Designing an antibody against a Rhodococcus UspA domain protein

The starting design is an antibody Fv set against a helix, a strand and neighbouring loops of a UspA domain-containing protein from Rhodococcus. All structures and binding outcomes here come from computer prediction, not measurement.

Target: MSVAVIYEHTDEGEVALQAAAGTVDPSENLQILTTWSGSSAAGAHQAEHDAVHASVSAALPNNTSWHLDLVDPTEDPTGALITRIAELAPRLLVLGTRHRSALGKMILGRPQQRLLLEVDQPVLVVKPGRN

Starting design: VH: QVQLQESGAELVRPGASVKLSCKASGYTFTYYFMNWVKQRPGQGLEWIGNIYPELGKINYNQKFKDKATLTVDKSSNTAYIQLSSPTSEDSAVYYCTRRDSYLDYWGQGTTLTVSA VL: DIQLTQSPALMSASPGEKVTMTCSASSSVGSMYWYQQKPRSSPKPWIYLASKLASGVPARFSGSGSGTSYSLTISSMEAEDAATYYCQQTYSAIFTFGGGTKLELK

Modelled complex:
């Protein structure tokens, strides 16, 4: 069994990642999903993987079993993520909000809205703290 | 491409501390845990521990906690394992290996012989 | 500590035979990783996430399992498949290897 989380390189994304780690059972694997640029520049995939790996490693407890998947974005990056989630069939998808508005309300971006509508799994939306 | 180049074979006397090295290239060294694995002749693989160079965070297999010390030199992209008070039980091949989600790149191994 | 028990410790197969080896965990794990090692060589990643083939691994290899029971299968043995195979788990921050299954060409 696994728990999947959508990685974003933001404070909200890191809070979602840590919440996912706290939700995953010791007998489960945390599947960390994001897309990469798809750039043809030499070494681009490795450089982007390195950067995401560093952020994930810094955010996660030592006792979390995880796998980082930089999904090829294609022309439809959100669709690529939805396809990979279907392949992984996690018991739970975790995603974060974008940020809070000036009025303190959460903003859920179009990719997150599409994930909510199109994945078959339960979805946990993680809110940033009230500051 | 990702490469892990380990130091050459070592022959030491019992009790003479020894330090083995693993130089990384082809990726951002400080962003991945570096792991060390022991293999005695004709035996299986034993995980010794790992170190995250960016933060200096170390995890040890309890079996090796009093035997092995893991360090890094970030400026040279080099990881080290130091073995205290070696005995014949420490004669083995020592591998360094990078963790992505699993141990995806391995060094060629360093043979340590502790002569009786 | 999670202990991994591989069976059998030693096996032989003729070219074309189907080969199956197992890895049992002392408690449930989220996934399993497999490495191939030939004499005088480093281990190579072979199967990750229980069932996915590492780069360059022939399609005759497959992996399966969940919980405490995992297996590696070769649909049709070839001479180059003679090696020792290790399973590994990463679930408790302490990485544990199985004792290995040595596969010999008969």
């Amino acid at each position: 069994m696994s728990v999947a989380v959508i990685y974003e390189h933001t404070d909200e994304g890191e809070v979602a990642l840590q919440a996912a780690a706290g939700t995953v059972d010791p007998s489960e694997n945390l599947q960390i999903l994001t897309t990469w640029s798809g750039s043809s520049a030499a070494g681009a995939h490795q450089a982007e993987h390195d950067a995401v790996h560093a952020s994930v490693s810094a955010a996660l407890p030592n006792n979390t079993s995880w796998h980082l998947d930089l999904v090829d974005p294609t022309e439809d990056p959100t669709g690529a993520l939805i396809t990979r989630i279907a392949e992984l069939a996690p018991r739970l998808l975790v995603l974060g909000t974008r940020h809070r508005s000036a009025l303190g309300k959460m903003i859920l971006g179009r990719p997150q809205q599409r994930l909510l509508l199109e994945v078959d799994q339960p979805v946990l939306v993680v809110k940033p703290g009230r500051n | 491409q990702v490469q892990l180049q380990e130091s050459g074979a070592e022959l030491v006397r019992p009790g003479a501390s020894v330090k083995l090295s693993c130089k990384a290239s082809g990726y951002t060294f400080t962003y991945y845990f570096m792991n060390w694995v022991k293999q005695r002749p004709g035996q299986g693989l034993e995980w010794i521990g790992n170190i995250y160079p960016e933060l200096g965070k170390i995890n040890y297999n309890q079996k090796f906690k009093d035997k092995a010390t893991l360090t890094v030199d970030k400026s040279s992209n080099t990881a080290y394992i130091q073995l205290s008070s070696p005995t014949s039980e420490d004669s083995a091949v020592y591998y360094c290996t990078r963790r992505d989600s699993y141990l995806d790149y391995w060094g060629q191994g360093t043979t340590l012989t502790v002569s009786a | 500590d999670i202990q991994l028990t591989q069976s059998p410790a030693l096996m032989s197969a003729s070219p074309g035979e189907k080969v199956t080896m197992t890895c049992s965990a002392s408690s449930s794990v989220g996934s399993m990783y497999w490495y191939q090692q030939k004499p005088r060589s480093s281990p190579k990643p072979w199967i990750y996430l229980a069932s996915k083939l590492a780069s360059g691994v022939p399609a005759r290899f497959s992996g399966s399992g969940s919980g405490t029971s995992y297996s590696l299968t070769i649909s049709s043995m070839e001479a180059e498949d003679a090696a020792t195979y290790y399973c590994q788990q990463t679930y408790s921050a302490i990485f544990t290897f199985g004792g290995g299954t040595k596969l010999e060409l008969k």

Numbering runs sequentially along each chain, and binder residues are marked heavy or light. Heavy Tyr31, Tyr32 and Asp100 lie along the target helix around His49, Asp50 and His53. Heavy Ser101 meets the target strand at His67, heavy CDR2 reaches target Asn62, and the light chain covers target Pro26 and Ser27. Each round modifies the parent sequence, the best design so far.

1. Problem: Any binding benefit from light Y33D + L49V? Solution: None; a large liability is predicted, with no reliable pose. Light Tyr33 only grazes target Asn29, while light Leu49 rests against target Gln31 and His67. A shorter valine may not reach them.

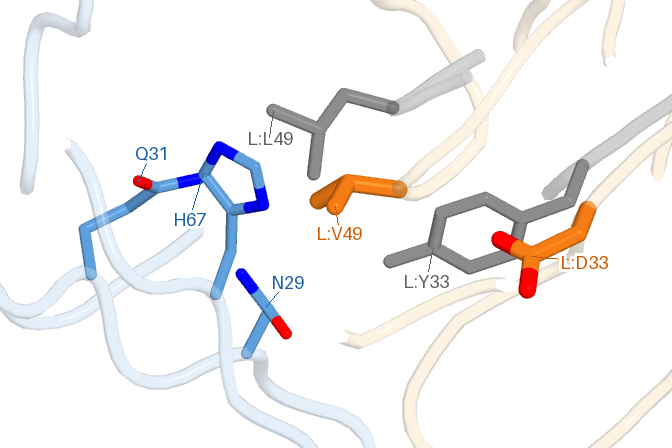
Light L49V + Y33D near target Asn29, Gln31 and His67, with old side chains gray, new ones orange and target residues blue. Throughout, dashed lines are the polar contacts of just the one model drawn; the text counts only contacts that most of the models share.

2. Problem: Is heavy Y32A + S101G an improvement or a regression? Solution: A severe predicted regression, with no convincing placement. Heavy Tyr32 hydrogen-bonds to target Gln46 and Asp50, and heavy Ser101 to target His67 and the Leu68 backbone. Removing both hydroxyls probably loosens helix and strand contacts together.

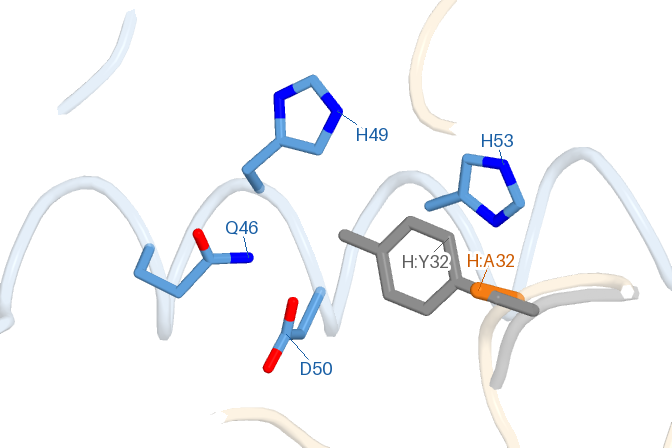
Heavy Y32A overlaid on the parent pose, near target Gln46, His49, Asp50 and His53.

3. Problem: Would heavy Y27H + light S28Y make a stronger or weaker candidate? Solution: Much weaker, the model suggests, and its position is uncertain. Heavy Tyr27 leans on target Gln46, and light Ser28 on target Ser27, where tyrosine may be too bulky.

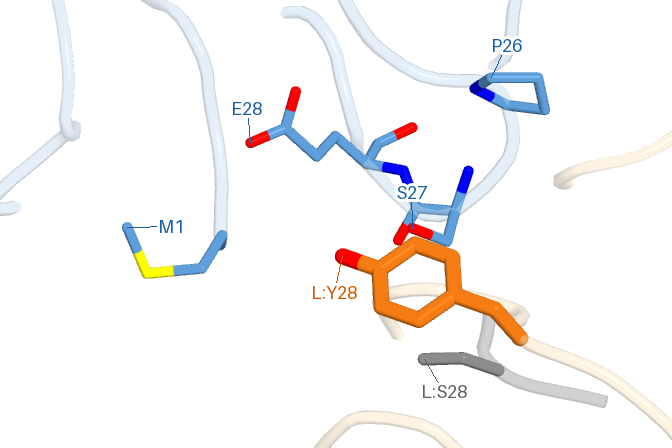
Light S28Y overlaid on the parent pose, near target Pro26, Ser27 and Glu28.

4. Problem: After heavy Y31R + D100Y, how well does the antibody bind? Solution: Far less well, by prediction, with no dependable pose. Heavy Tyr31 covers target Asp50, Ala51 and Ala54, a surface suited to a flat ring. In CDR3, heavy Asp100 hydrogen-bonds to target His49, which tyrosine may fail to reproduce.

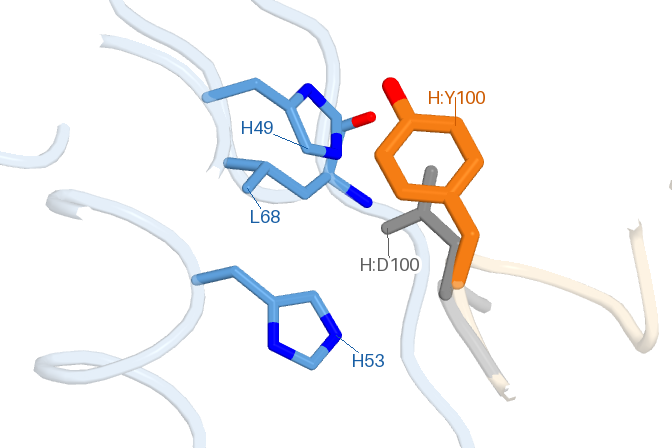
Heavy D100Y overlaid on the parent pose, near target His49, His53 and Leu68.

5. Problem: Would binding be better or worse after heavy D100R + light G30Y? Solution: Much worse, in a prediction that cannot place the antibody securely. Arginine reverses the charge beside target His49. Light Gly30 makes a backbone-to-backbone hydrogen bond with target Ser27, a close approach that a ring could obstruct.

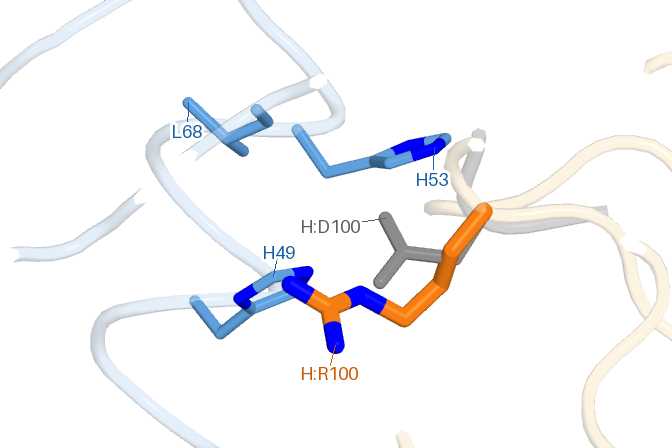
Heavy D100R overlaid on the parent pose, near target His49, His53 and Leu68.

6. Problem: Does heavy Y52P + K57D enhance binding? Solution: No, predicted binding drops sharply and no clear pose emerges. Heavy Tyr52 touches target Ser57, and heavy Lys57 hydrogen-bonds to target Asn62. Proline may distort CDR2, while aspartate lacks lysine's reach and donor group.

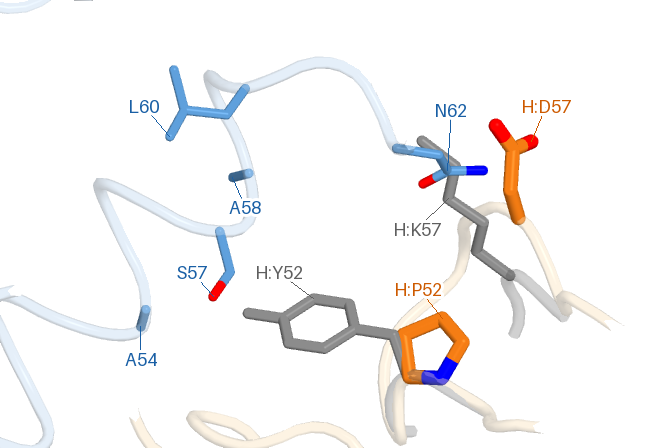
Heavy K57D + Y52P overlaid on the parent pose, near target Ser57, Ala58 and Asn62.

7. Problem: Any benefit from heavy S101N + light Y91R? Solution: Yes, a predicted benefit, and this becomes the parent sequence. Heavy Asn101 keeps serine's hydrogen bonds and also nestles against target Leu68. Light Arg91 extends tyrosine's contact with target Pro26 to Ser27. Heavy CDR2 gains contacts at target Ala54 and Ala58, though heavy Tyr27 loses target Gln46 and heavy Thr28 its bonds to target Asp50. Either substitution could be responsible.

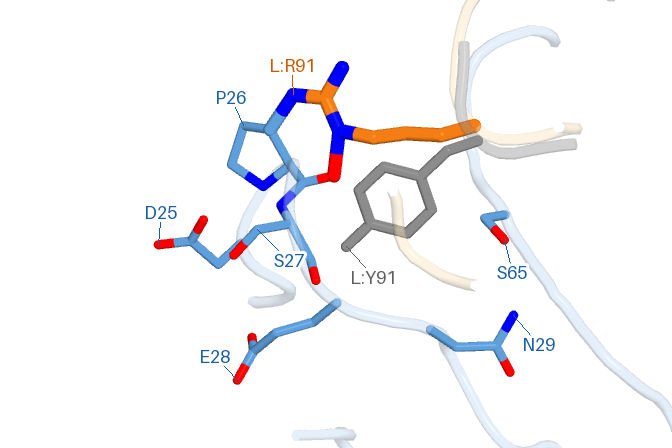
Light Y91R near target Pro26, Ser27 and Glu28.

8. Problem: Is light G30I + S92R an improvement or a regression? Solution: A large predicted regression, without a trustworthy pose. Light Gly30 now skims target Ser27 through Asn29, and light Ser92 brushes target Asn63. Larger side chains may crowd these loops.

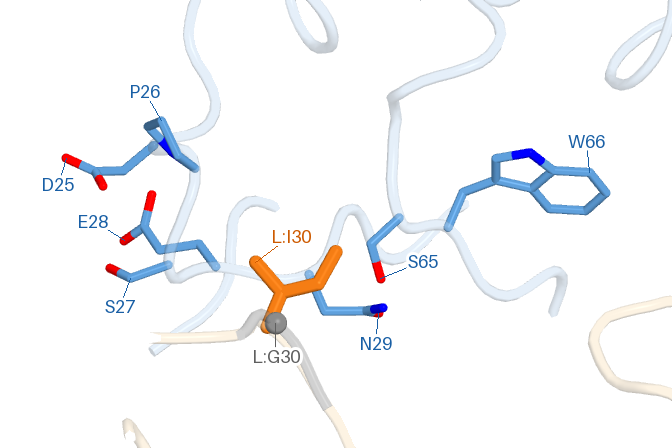
Light G30I overlaid on the parent pose, near target Ser27, Glu28 and Asn29.

9. Problem: Would heavy R99N + D100E be stronger or weaker? Solution: Far weaker, the prediction suggests, with placement unresolved. Heavy Arg99 lies against target Trp66, and heavy Asp100 hydrogen-bonds to target His49 and His53. Glutamate preserves the charge, so its extra length or the loss of arginine may be the trouble.

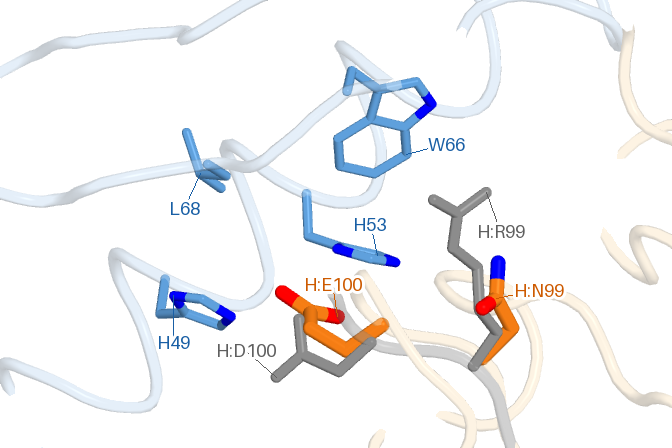
Heavy D100E + R99N overlaid on the parent pose, near target His49, His53 and Trp66.

10. Problem: After heavy Y52L + light F95W, how well does it bind? Solution: Much better, by prediction, and both substitutions carry forward. Heavy Leu52 gives up tyrosine's bond to the target Ala54 backbone but still covers target Ser57 and Ala58. Light Phe95 has no stable contact, whereas tryptophan, with its ring NH, touches target Asn62 and hydrogen-bonds to its backbone. Heavy Asn50 and light Ala93 also gain bonds to that asparagine as heavy Asn59 loses one. A better-enclosed target Asn62 plausibly explains the pair's gain.

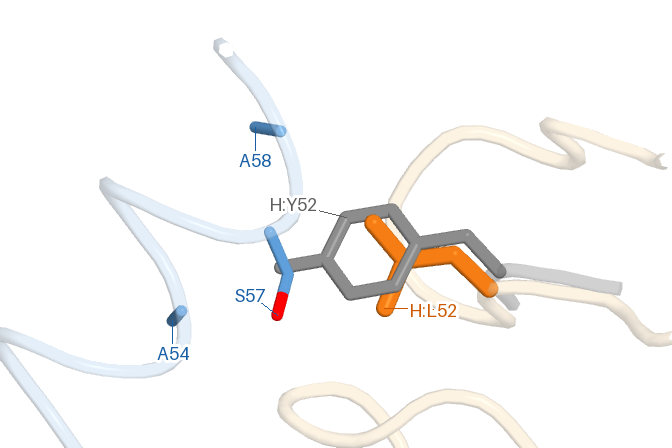
Heavy Y52L near target Ala54, Ser57 and Ala58.

11. Problem: Better or worse after heavy D100Q + light S92Q? Solution: Worse, according to the model. Heavy Gln100 touches target His49 but lacks aspartate's hydrogen bond. Light Gln92 reaches target Pro26, where serine only brushes target Asn62 and Asn63. Bonds around target Asn62 reshuffle, and heavy CDR2 loses contacts with target Ala58. The losses apparently outweigh the gains.

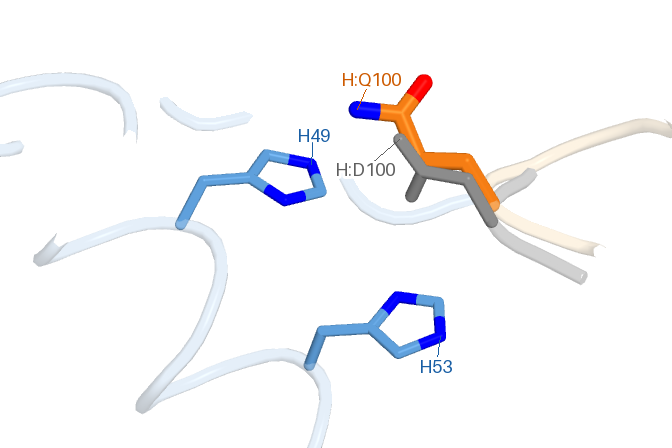
Heavy D100Q near target His49 and His53.

12. Problem: Does light V29H + W95A enhance binding? Solution: No, a steep fall is predicted, with no credible pose. Light Val29 hardly meets target Ser27, though histidine could disturb its loop. Alanine removes the light Trp95 ring that holds target Asn62, the likelier cause.

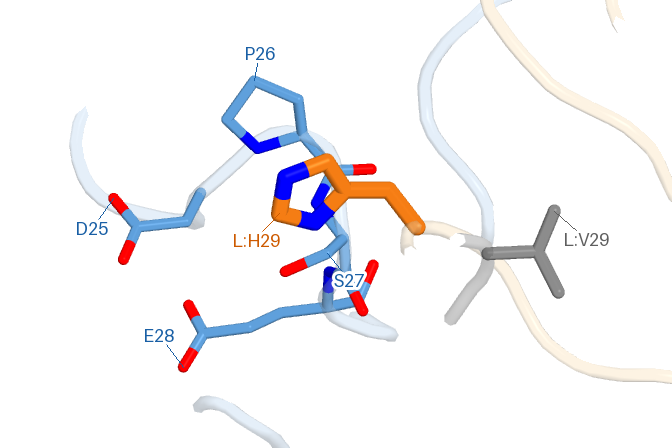
Light V29H overlaid on the parent pose, near target Pro26, Ser27 and Glu28.

13. Problem: Any benefit from heavy Y32M + R99Y? Solution: None; the predicted cost is large. Heavy Met32 still lies against target Asp50 and His53 but loses tyrosine's hydrogen bond to the aspartate. Heavy Tyr99 still touches target Trp66 but loses the bonds to its backbone and to target His53. Heavy Thr28 regains bonds to target Asp50, yet packing seems a poor replacement for the lost polar contacts.

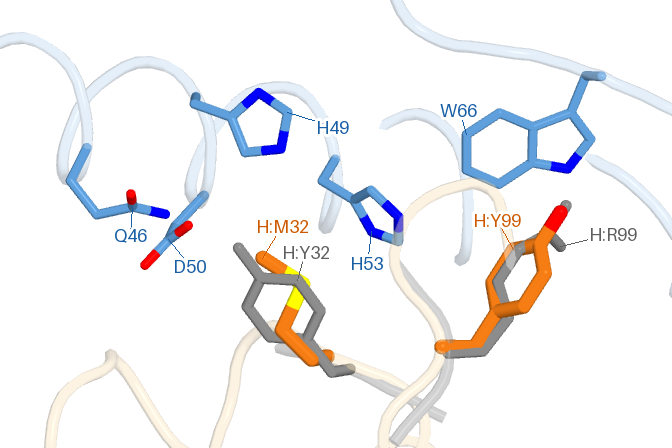
Heavy Y32M + R99Y near target Asp50, His53 and Trp66.

14. Problem: Is heavy E54K + light R91D an improvement or a regression? Solution: A predicted improvement, and the new parent sequence. Heavy position 54 makes no lasting target contact either way. Light Asp91 loses arginine's bond to the target Pro26 backbone and only grazes the nearby loops, while light Ser28 loses touch with target Ser27. The contacts do not explain this gain.

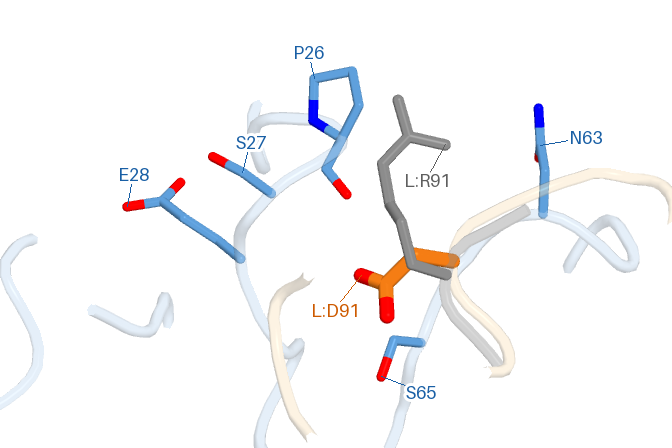
Light R91D near target Pro26, Ser27, Asn63 and Ser65.

15. Problem: Would light G30L + Y33F be stronger or weaker? Solution: Much weaker, the model indicates. Light Leu30 presses against target Ser27, Glu28 and Ser65 but loses glycine's backbone hydrogen bond. Light Phe33 drops tyrosine's faint contacts. Heavy CDR3 also loses a bond to target Trp66 and contact with target Leu68, suggesting that added bulk unseats the interface.

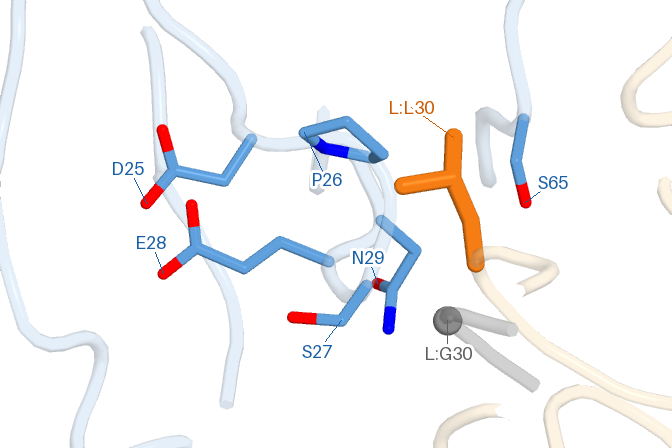
Light G30L near target Ser27, Glu28 and Ser65.

16. Problem: After heavy Y32R + L55R, how well does it bind? Solution: Far less well, by prediction, and the pose shifts. Neither arginine holds a steady contact, whereas heavy Tyr32 engages target Asp50 and His53 and heavy Leu55 covers target Ala58. Heavy CDR3 loses bonds to target His49 and His53 too. Long, charged side chains may fit these helix surfaces poorly.

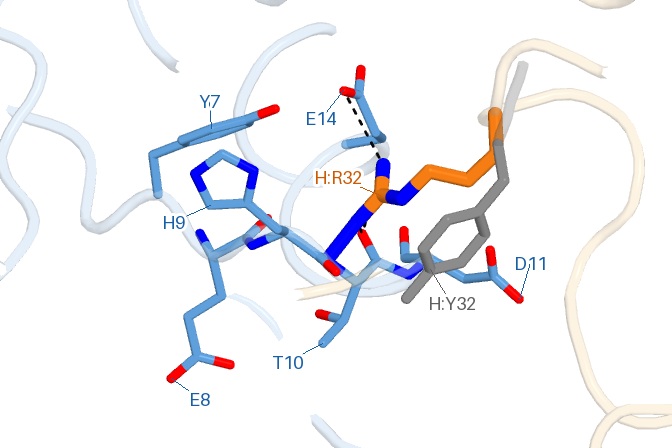
Heavy Y32R with the old binder overlaid on the new pose, near target Tyr7, Glu8, His9 and Asp11.

17. Problem: Better or worse after heavy Y32R + N59D? Solution: Much worse, in a prediction with no settled pose. Arginine might seem a natural partner for target Asp50, but it sacrifices the heavy Tyr32 ring. Aspartate also puts a charge where heavy Asn59 touches target Asn62. Either could contribute.

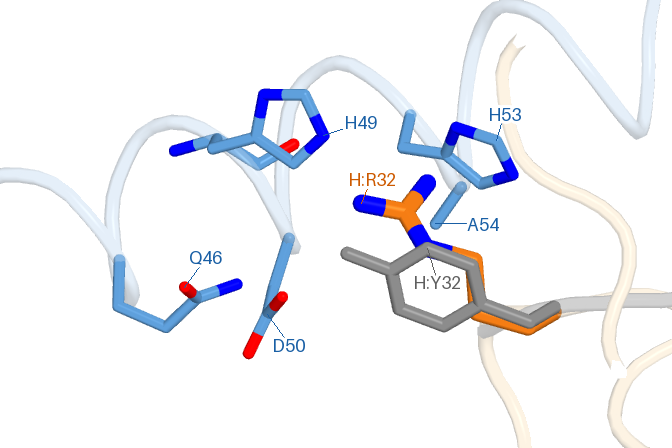
Heavy Y32R overlaid on the parent pose, near target His49, Asp50 and His53.

The best design comes from round 14 and carries heavy Y52L + E54K + S101N and light Y91D + F95W. It is predicted to bind far better than the start, with a confidently modelled interface.

Final design: VH: QVQLQESGAELVRPGASVKLSCKASGYTFTYYFMNWVKQRPGQGLEWIGNILPKLGKINYNQKFKDKATLTVDKSSNTAYIQLSSPTSEDSAVYYCTRRDNYLDYWGQGTTLTVSA VL: DIQLTQSPALMSASPGEKVTMTCSASSSVGSMYWYQQKPRSSPKPWIYLASKLASGVPARFSGSGSGTSYSLTISSMEAEDAATYYCQQTDSAIWTFGGGTKLELK

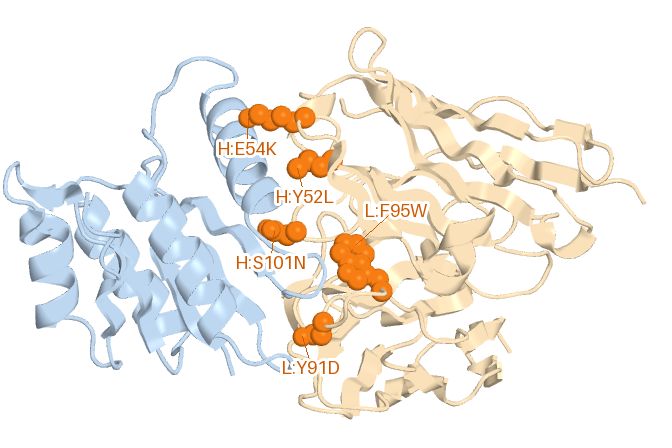
The final complex, with the target pale blue, the binder pale orange and side chains that differ from the start as orange spheres.

Because substitutions come in pairs, single-position preferences are inferences. On the target helix, the predictions favor tyrosines at heavy 31 and 32, the latter bonding to target Asp50, and a short acid at heavy 100 for target His49. Leucines at heavy 52 and 55 suit target Ala58, with heavy Lys57 bonding to the nearby backbone. Along the strand, they favor heavy Arg99 at target Trp66 and a small hydrogen-bonding side chain, such as asparagine, at heavy 101 for target His67 and Leu68. Target Asn62 is best enclosed by light Trp95 and heavy Asn50.

Light 91 accepts varied chemistry. The predictions argue against bulk at light Gly30, shrinking light Trp95, and replacing heavy Tyr32, Arg99 or Asp100, even with similar residues.